Designing a minibinder against a bacterial NUDIX hydrolase

The target, a bacterial NUDIX hydrolase: MGDAPTSAGGSAPSASTSSEGPWPPVTPRVTVDAILELVPGHVLLVERKNPPHGWALPGGFVDEGESLEDAVRREIDEETSLQITRVQQLHTYSGPDRDPRFATVTCVFIAAAHGEFHAGDDALSGRLFPMDALPSDVVFDHAQIIEDFRSGRYGISPGQIR

The starting binder, 87 residues long: SITFDDLSLKQQYKVLHIVIKIQAQELSAKELKKQVKKWEGKFKKAEDEGASKEEVEVLAFVVQVLRVRLKWKRAEEVATGLDPANQ

Predicted complex (target, then binder):
Amino acid sequence: MGDAPTSAGGSAPSASTSSEGPWPPVTPRVTVDAILELVPGHVLLVERKNPPHGWALPGGFVDEGESLEDAVRREIDEETSLQITRVQQLHTYSGPDRDPRFATVTCVFIAAAHGEFHAGDDALSGRLFPMDALPSDVVFDHAQIIEDFRSGRYGISPGQIR
Amino acid sequence: SITFDDLSLKQQYKVLHIVIKIQAQELSAKELKKQVKKWEGKFKKAEDEGASKEEVEVLAFVVQVLRVRLKWKRAEEVATGLDPANQ
């Protein structure tokens, strides 16, 4: 997932690209992330295995053939073993420097979740943090995303997904 | 009173297991109130019987979570009863 080139080469336009740029156009990759308020005032974060290291909202890339909602359900199940029952889109975040690896756009969902812990292996892969006292190593723009949710900036705020 | 962050990770996961299972039932405010009363009873029984500090803390926090969710659910049911034509 993180093996994409960091930049196009600086070589002369020996590239067969037209004056309009390469085909198909290079666009940001699309991801999804979820805010899960499993306990009032707290958000679920997962610890990243790959750089950038730190805490992040659970989520990932959208696969071909998936809707955004399918992708967020799949990623939450894979990362946490929770099943999402209801989702609402909070906002789409597209700052060009939000992802230090390469350009990404993330569609952020607020979600209600349920699930059963399995006998002998019932740990969540992440931890809950107070939304107003996040760890200092939250990566990407996720701290701002969580604050936008906490403050109701985009019209959805804590307690609106039950 | 104790905060969620004061709980050990093991205790936090126990709280989550309980509250997520209840959330999955998608209860009405009336039904959720019954759950609040049920868990309040479990908490009181554990205190009266001298259960471990760890167990009592888990139950206390489950009750706190369910009380907040009941408040949210009541507010939601009131809001869905509002008729925009009466504004």

The site combines a hydrophobic target loop, Leu38, Val39 and Pro40, with strand residues His42, His114 and Leu128 and a second loop bearing Phe117. The binder meets it with its opening loop and helices 1 and 3. All structures and outcomes here are computed, and none has been tested by experiment.

Mutant 1 changes leucine 16 to methionine and histidine 17 to asparagine in helix 1. The leucine packs against target Leu38 and Leu128, the histidine against target Phe117. Is it predicted to bind better or worse than the start?

Result: Far better, and both mutations are kept. Met16 adds target Phe117 to the leucine's partners, while Asn17 touches target Glu116 and hydrogen-bonds to the Phe117 backbone. A flexible hydrophobic chain beside a small polar one probably suits this loop, though neither can be credited alone.

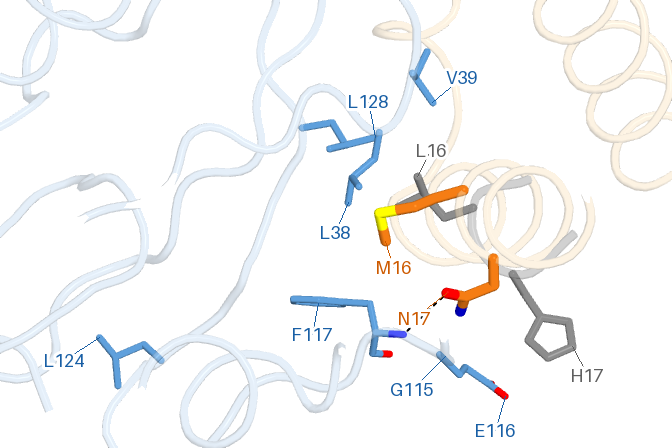
Leucine 16 to methionine and histidine 17 to asparagine, with old side chains gray, new ones orange and target residues, including Leu38 and Phe117, blue. Each close-up shows one of several predicted models, with close polar atoms joined by dashes; the description keeps to bonds found in a majority of the models.

Mutant 2 changes isoleucine 20 to lysine in helix 1 and glutamate 76 to lysine in helix 3. The isoleucine rests on target Leu38 and His114; the glutamate grazes target Gln160. Should we expect a boost in binding?

Result: No, expect a steep decline. The binder cannot be placed reliably, perhaps because a charge now occupies a hydrophobic contact.

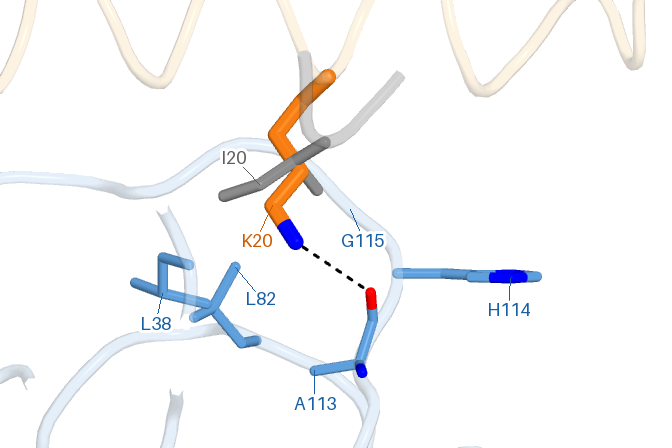
Isoleucine 20 to lysine, near target Leu38 and His114.

Mutant 3 changes glutamine 12 to tryptophan, methionine 16 to leucine and glutamine 23 to tyrosine, all in helix 1. Gln12 brushes target Leu128, Met16 contacts target Leu38, Phe117 and Leu128, and Gln23 hydrogen-bonds to the backbone of target Arg162. Is this a predicted improvement or a liability?

Result: A large liability, with no dependable binding arrangement. The new rings may crowd the interface, and losing methionine may contribute.

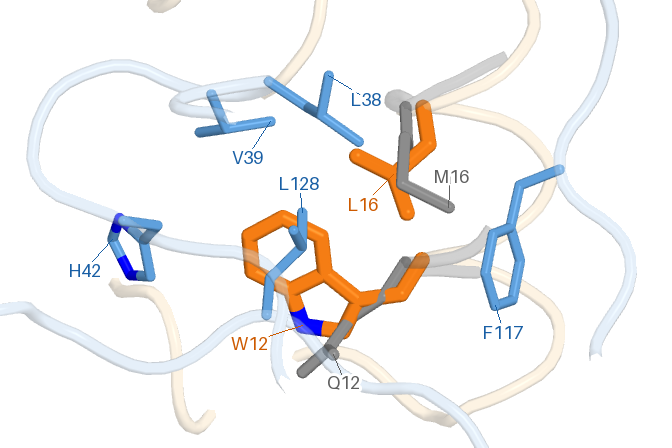
Methionine 16 to leucine and glutamine 12 to tryptophan, laid onto the earlier pose near target Phe117 and Leu128.

Mutant 4 changes asparagine 17 to tyrosine and isoleucine 20 to histidine. Asn17 bonds to the target's Phe117 backbone, and Ile20 meets target Leu38 and His114. Is this likely to harm predicted binding?

Result: Yes, severely, and the binder's position becomes uncertain. Tyrosine probably cannot reproduce the short amide's bond, and histidine brings polarity to a hydrophobic spot.

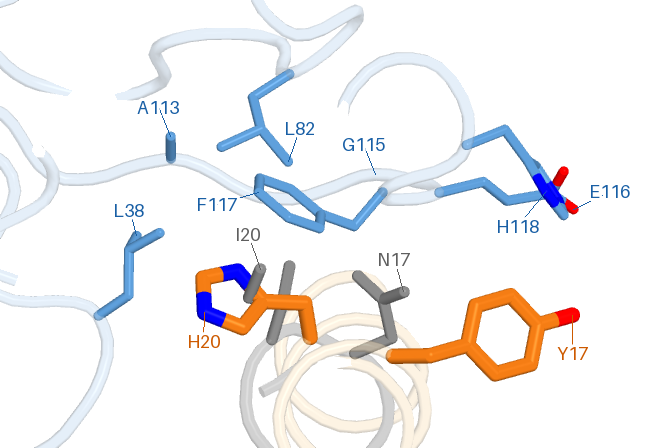
Isoleucine 20 to histidine and asparagine 17 to tyrosine, near target Leu38 and Phe117.

Mutant 5 changes serine 28 to asparagine, valine 68 to isoleucine and arginine 69 to isoleucine. Ser28, in a loop, has no steady partner. In helix 3, Val68 touches target Pro40, while Arg69 bonds to the backbones of target Glu37 and Leu38, near the target's similarly charged Arg162. Is binding predicted to be better or worse?

Result: Neither; it is about the same, and the mutations are dropped. Both isoleucines meet target Pro40, and binder Gln23 stops packing against target Arg162. Relief from repulsion may offset the lost hydrogen bonds.

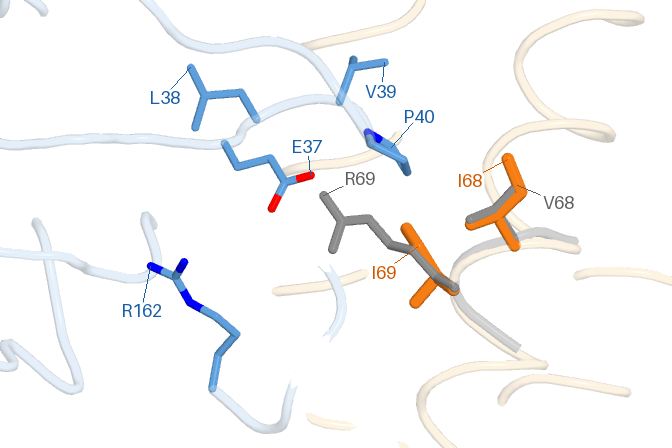
Arginine 69 to isoleucine and valine 68 to isoleucine, near target Pro40.

Mutant 6 changes glutamine 23 to tryptophan, tryptophan 72 to tyrosine and glutamate 76 to leucine. Gln23 holds target Arg162, Trp72 in helix 3 spans target Glu37, Pro40, Gly159 and Arg162, and Glu76 skims target Gln160. Should we expect stronger binding?

Result: No, expect a large decline. Trp23 bonds to the target's Leu38 backbone, but Tyr72 retains only target Gly159 and Leu76 hardly reaches target Arg162. Binder Arg69 also loses its backbone bonds, so helix 3 probably sits less securely.

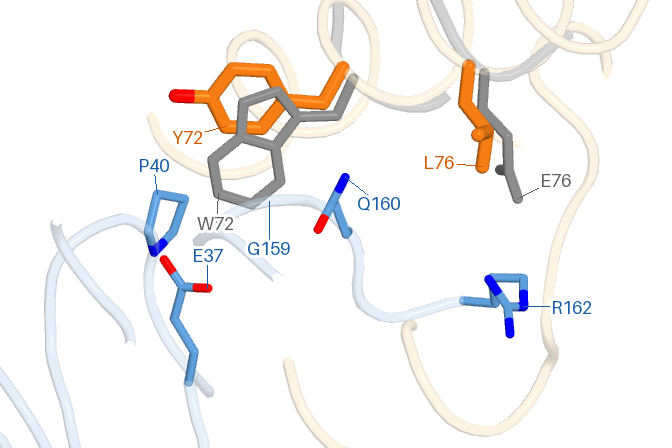
Tryptophan 72 to tyrosine and glutamate 76 to leucine, near target Gly159 and Arg162.

Mutant 7 changes phenylalanine 4 to alanine, tyrosine 13 to aspartate and valine 65 to tryptophan. Phe4, in the opening loop, covers target Val39, His42 and Leu128. Tyr13 in helix 1 touches target Phe117 and bonds to the Gly126 backbone; Val65 in helix 3 meets target Val39 and Pro40. Does this help predicted binding, or is it a liability?

Result: It is a serious liability, and no trustworthy complex emerges. Removing two aromatic contacts is a plausible cause, as is the tryptophan's bulk.

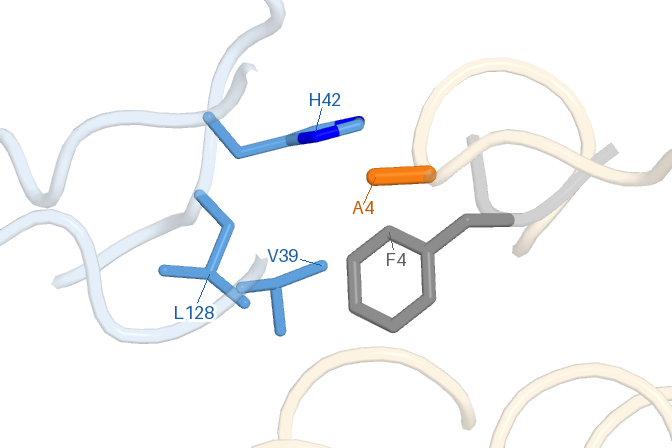
Phenylalanine 4 to alanine, near target Val39, His42 and Leu128.

Mutant 8 changes phenylalanine 4 to aspartate, tyrosine 13 to alanine and methionine 16 to phenylalanine. Together the old residues cover target Leu38, Val39, His42, Phe117 and Leu128. Is harm to binding expected?

Result: Yes, considerable harm, with the binder's placement unresolved. The same two rings are gone, and aspartate probably suits the largely hydrophobic patch poorly.

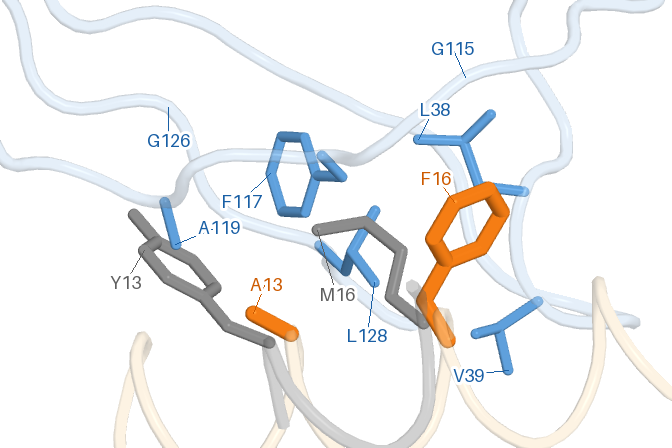
Methionine 16 to phenylalanine and tyrosine 13 to alanine, near target Phe117 and Leu128.

Mutant 9 changes aspartate 5 to glutamate and valine 65 to phenylalanine. Asp5, in the opening loop, hydrogen-bonds to target His42 and touches Pro130; Val65 lies against target Val39 and Pro40. Is it predicted to bind better or worse than the best design so far?

Result: Better, and both mutations carry forward. Glu5 keeps those contacts and adds packing against target His42, Phe65 sits on target Pro40, and binder Val19 reaches target Val39. The new packing may outweigh contacts lost by binder Gln23, Val68 and Arg69.

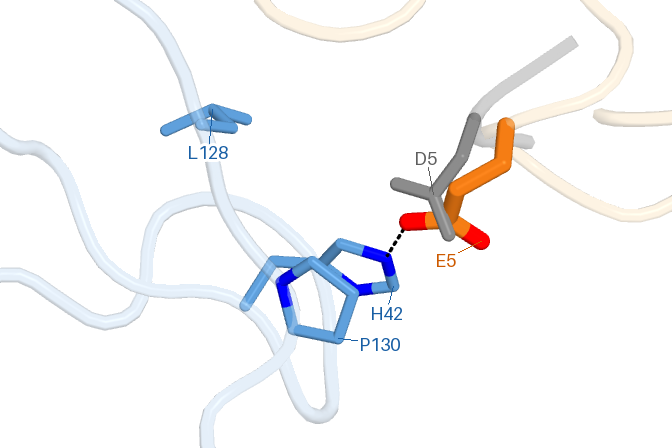
Aspartate 5 to glutamate, near target His42 and Pro130.

Mutant 10 changes leucine 9 to proline in helix 1 and glutamate 26 to isoleucine in a loop. Leu9 leans on target Arg127, and Glu26 forms a salt bridge with target Arg86. Should we expect a boost?

Result: No, expect a sharp decline. Neither replacement holds a steady contact, and binder Tyr13 switches its backbone partner from target Gly126 to Phe117. Proline may disturb the helix, compounding the lost salt bridge.

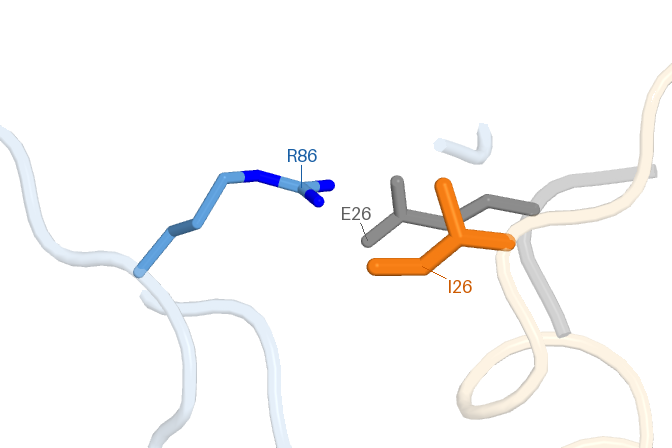
Glutamate 26 to isoleucine, near target Arg86.

Mutant 11 changes only arginine 69 to isoleucine. The arginine now lies against target Arg162. Does this improve predicted binding, or is it a liability?

Result: It improves it and is kept. Binder Ile69 and Val68 both meet target Pro40, and Phe65 gains target Val39 and His42, although Phe4 loses target Val39. The mutation brings no net gain in mutant 5, which has other changes and lacks Phe65, so the value of this hydrophobic packing seems to depend on its neighbours.

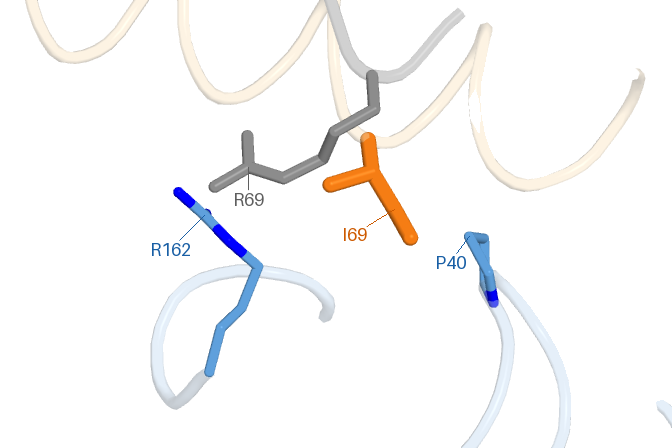
Arginine 69 to isoleucine, near target Pro40 and Arg162.

Mutant 12 changes glutamate 5 to lysine and alanine 24 to glutamate. Glu5 bonds to target His42, and Ala24 in helix 1 touches target His114. Is this likely to hurt predicted binding?

Result: No, it is likely neutral, and is not kept. Lys5 loses that bond, but its backbone bonds to target Arg127, while Glu24 adds a bond to the target's Gly115 backbone. Gains and losses may cancel.

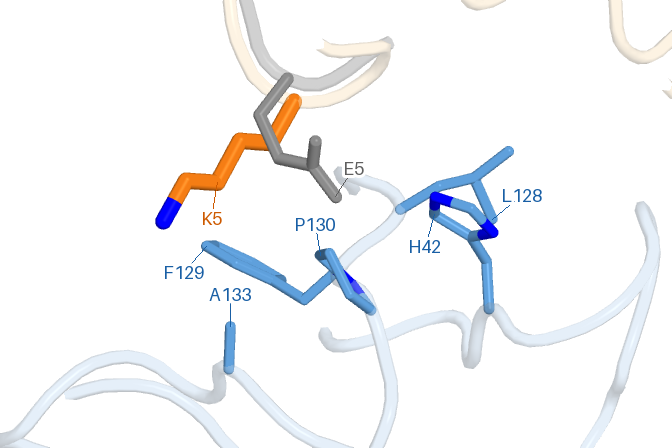
Glutamate 5 to lysine, near target His42 and Pro130.

Mutant 13 changes lysine 73 to glutamate in helix 3, where the lysine's positive charge lies near target Arg162. Would predicted binding be better or worse?

Result: Worse, even though Glu73 forms a salt bridge with that arginine. Binder Val19 and Phe65 lose target Val39 while binder Phe4 and Phe61 gain it. These contacts do not clearly explain the decline.

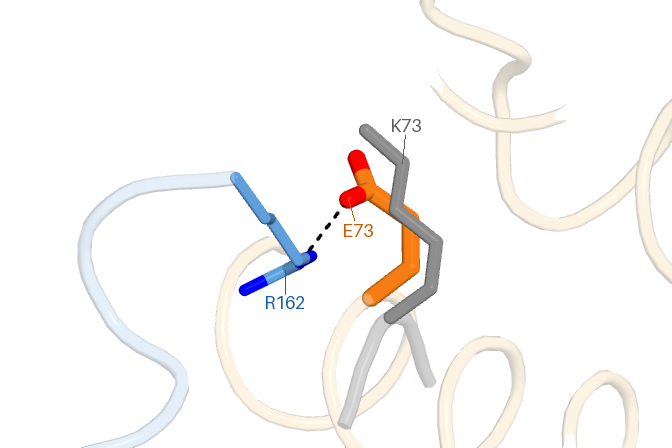
Lysine 73 to glutamate, near target Arg162.

Mutant 14 changes glutamate 5 to aspartate, phenylalanine 61 to valine and lysine 73 to glutamine. Glu5 contacts target His42 and Pro130, Phe61 in helix 3 has no steady partner, and Lys73 faces target Arg162. Should we expect a boost?

Result: Yes, a boost is predicted, and all three mutations stay. Asp5 keeps the same contacts, Val61 has no lasting ones, and Gln73 packs against and hydrogen-bonds to target Arg162. A neutral amide plausibly relieves repulsion, but its effect is not isolated.

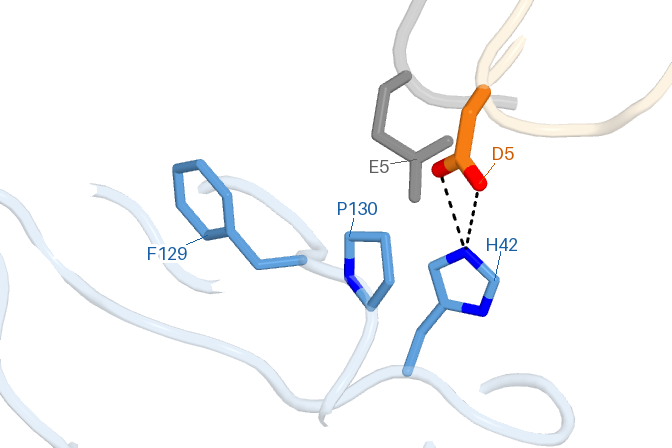
Glutamate 5 to aspartate, near target His42 and Pro130.

Mutant 15 changes asparagine 17 to tryptophan, isoleucine 69 to glutamine and glutamate 76 to tryptophan. Asn17 bonds to the target's Phe117 backbone, Ile69 rests on target Pro40, and Glu76 now forms a salt bridge with target Arg162. Is the prediction an improvement or a liability?

Result: A major liability. Trp17 lies against target Gly115 and Phe117, Trp76 meets target Arg162, and Gln69 only grazes target Pro40. Added bulk apparently cannot replace the lost polar bonds and snug packing.

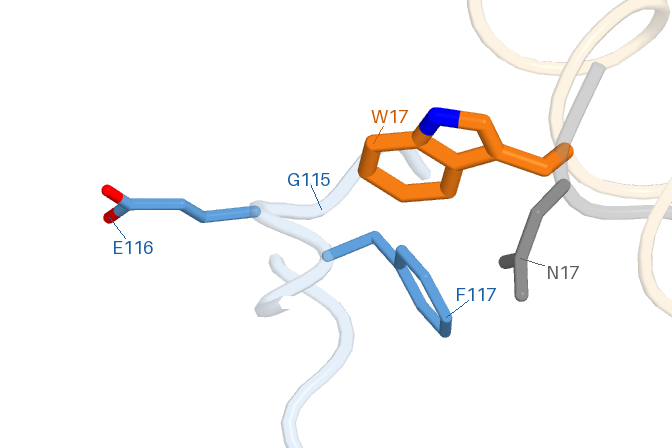
Asparagine 17 to tryptophan, near target Gly115, Glu116 and Phe117.

Mutant 16 changes tryptophan 72 to leucine. The ring covers target Pro40, Gly159 and Arg162. Is this expected to harm binding?

Result: No, it is predicted to be neutral, and tryptophan stays. Leu72 scarcely reaches target Gly159 and Arg162, suggesting that the ring's contacts are dispensable in this design.

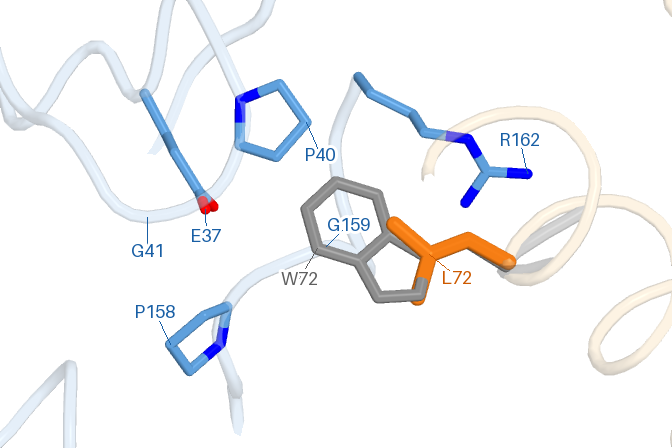
Tryptophan 72 to leucine, near target Pro40, Gly159 and Arg162.

Mutant 17 changes isoleucine 20 to threonine and glutamate 76 to lysine. Ile20 nestles among target Leu38, Leu82 and His114, and Glu76 pairs with target Arg162. Is it predicted to bind better or worse than the best design so far?

Result: Worse. Thr20 loses target Leu82, and Lys76 gives up the salt bridge to sit near positively charged target Arg86. Reduced packing, repulsion or both could be responsible.

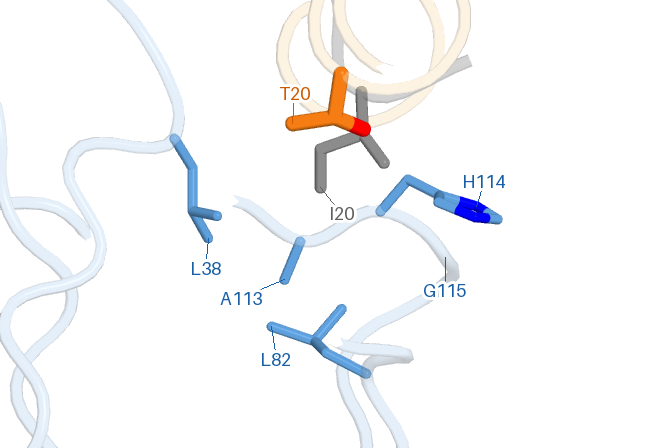
Isoleucine 20 to threonine, near target Leu38, Leu82 and His114.

The best design overall is mutant 14, which has a confidently modelled interface and is predicted to bind far better than the start. It differs by Met16, Asn17, Val61, Phe65, Ile69 and Gln73.

Its sequence: SITFDDLSLKQQYKVMNIVIKIQAQELSAKELKKQVKKWEGKFKKAEDEGASKEEVEVLAVVVQFLRVILKWQRAEEVATGLDPANQ

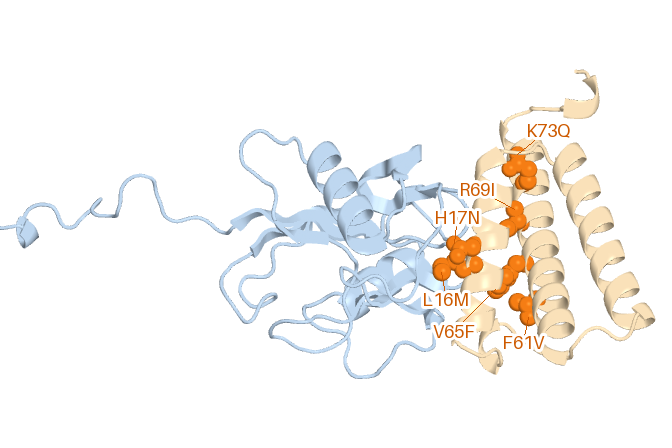
The final complex, with the target pale blue, the binder pale orange and side chains that differ from the start as orange spheres.

The predictions favor a hydrophobic binder face: aromatic Phe4 and Tyr13, flexible Met16 and branched Ile20 over target Leu38, Val39, Phe117 and Leu128, with binder Phe65, Val68 and Ile69 around target Pro40. Alongside it they favor compact polar residues: Asn17 for the target's Phe117 backbone, and neutral Gln73 and acidic Glu76 for target Arg162. Binder position 5 appears tolerant, and position 72 accepts leucine as well as tryptophan.

The predictions disfavor glutamate at binder position 73. On the less certain evidence of combined mutations, they also disfavor polar or charged residues at 20, losing the rings at 4 and 13, large aromatics at 17, proline at 9 and lysine at 76.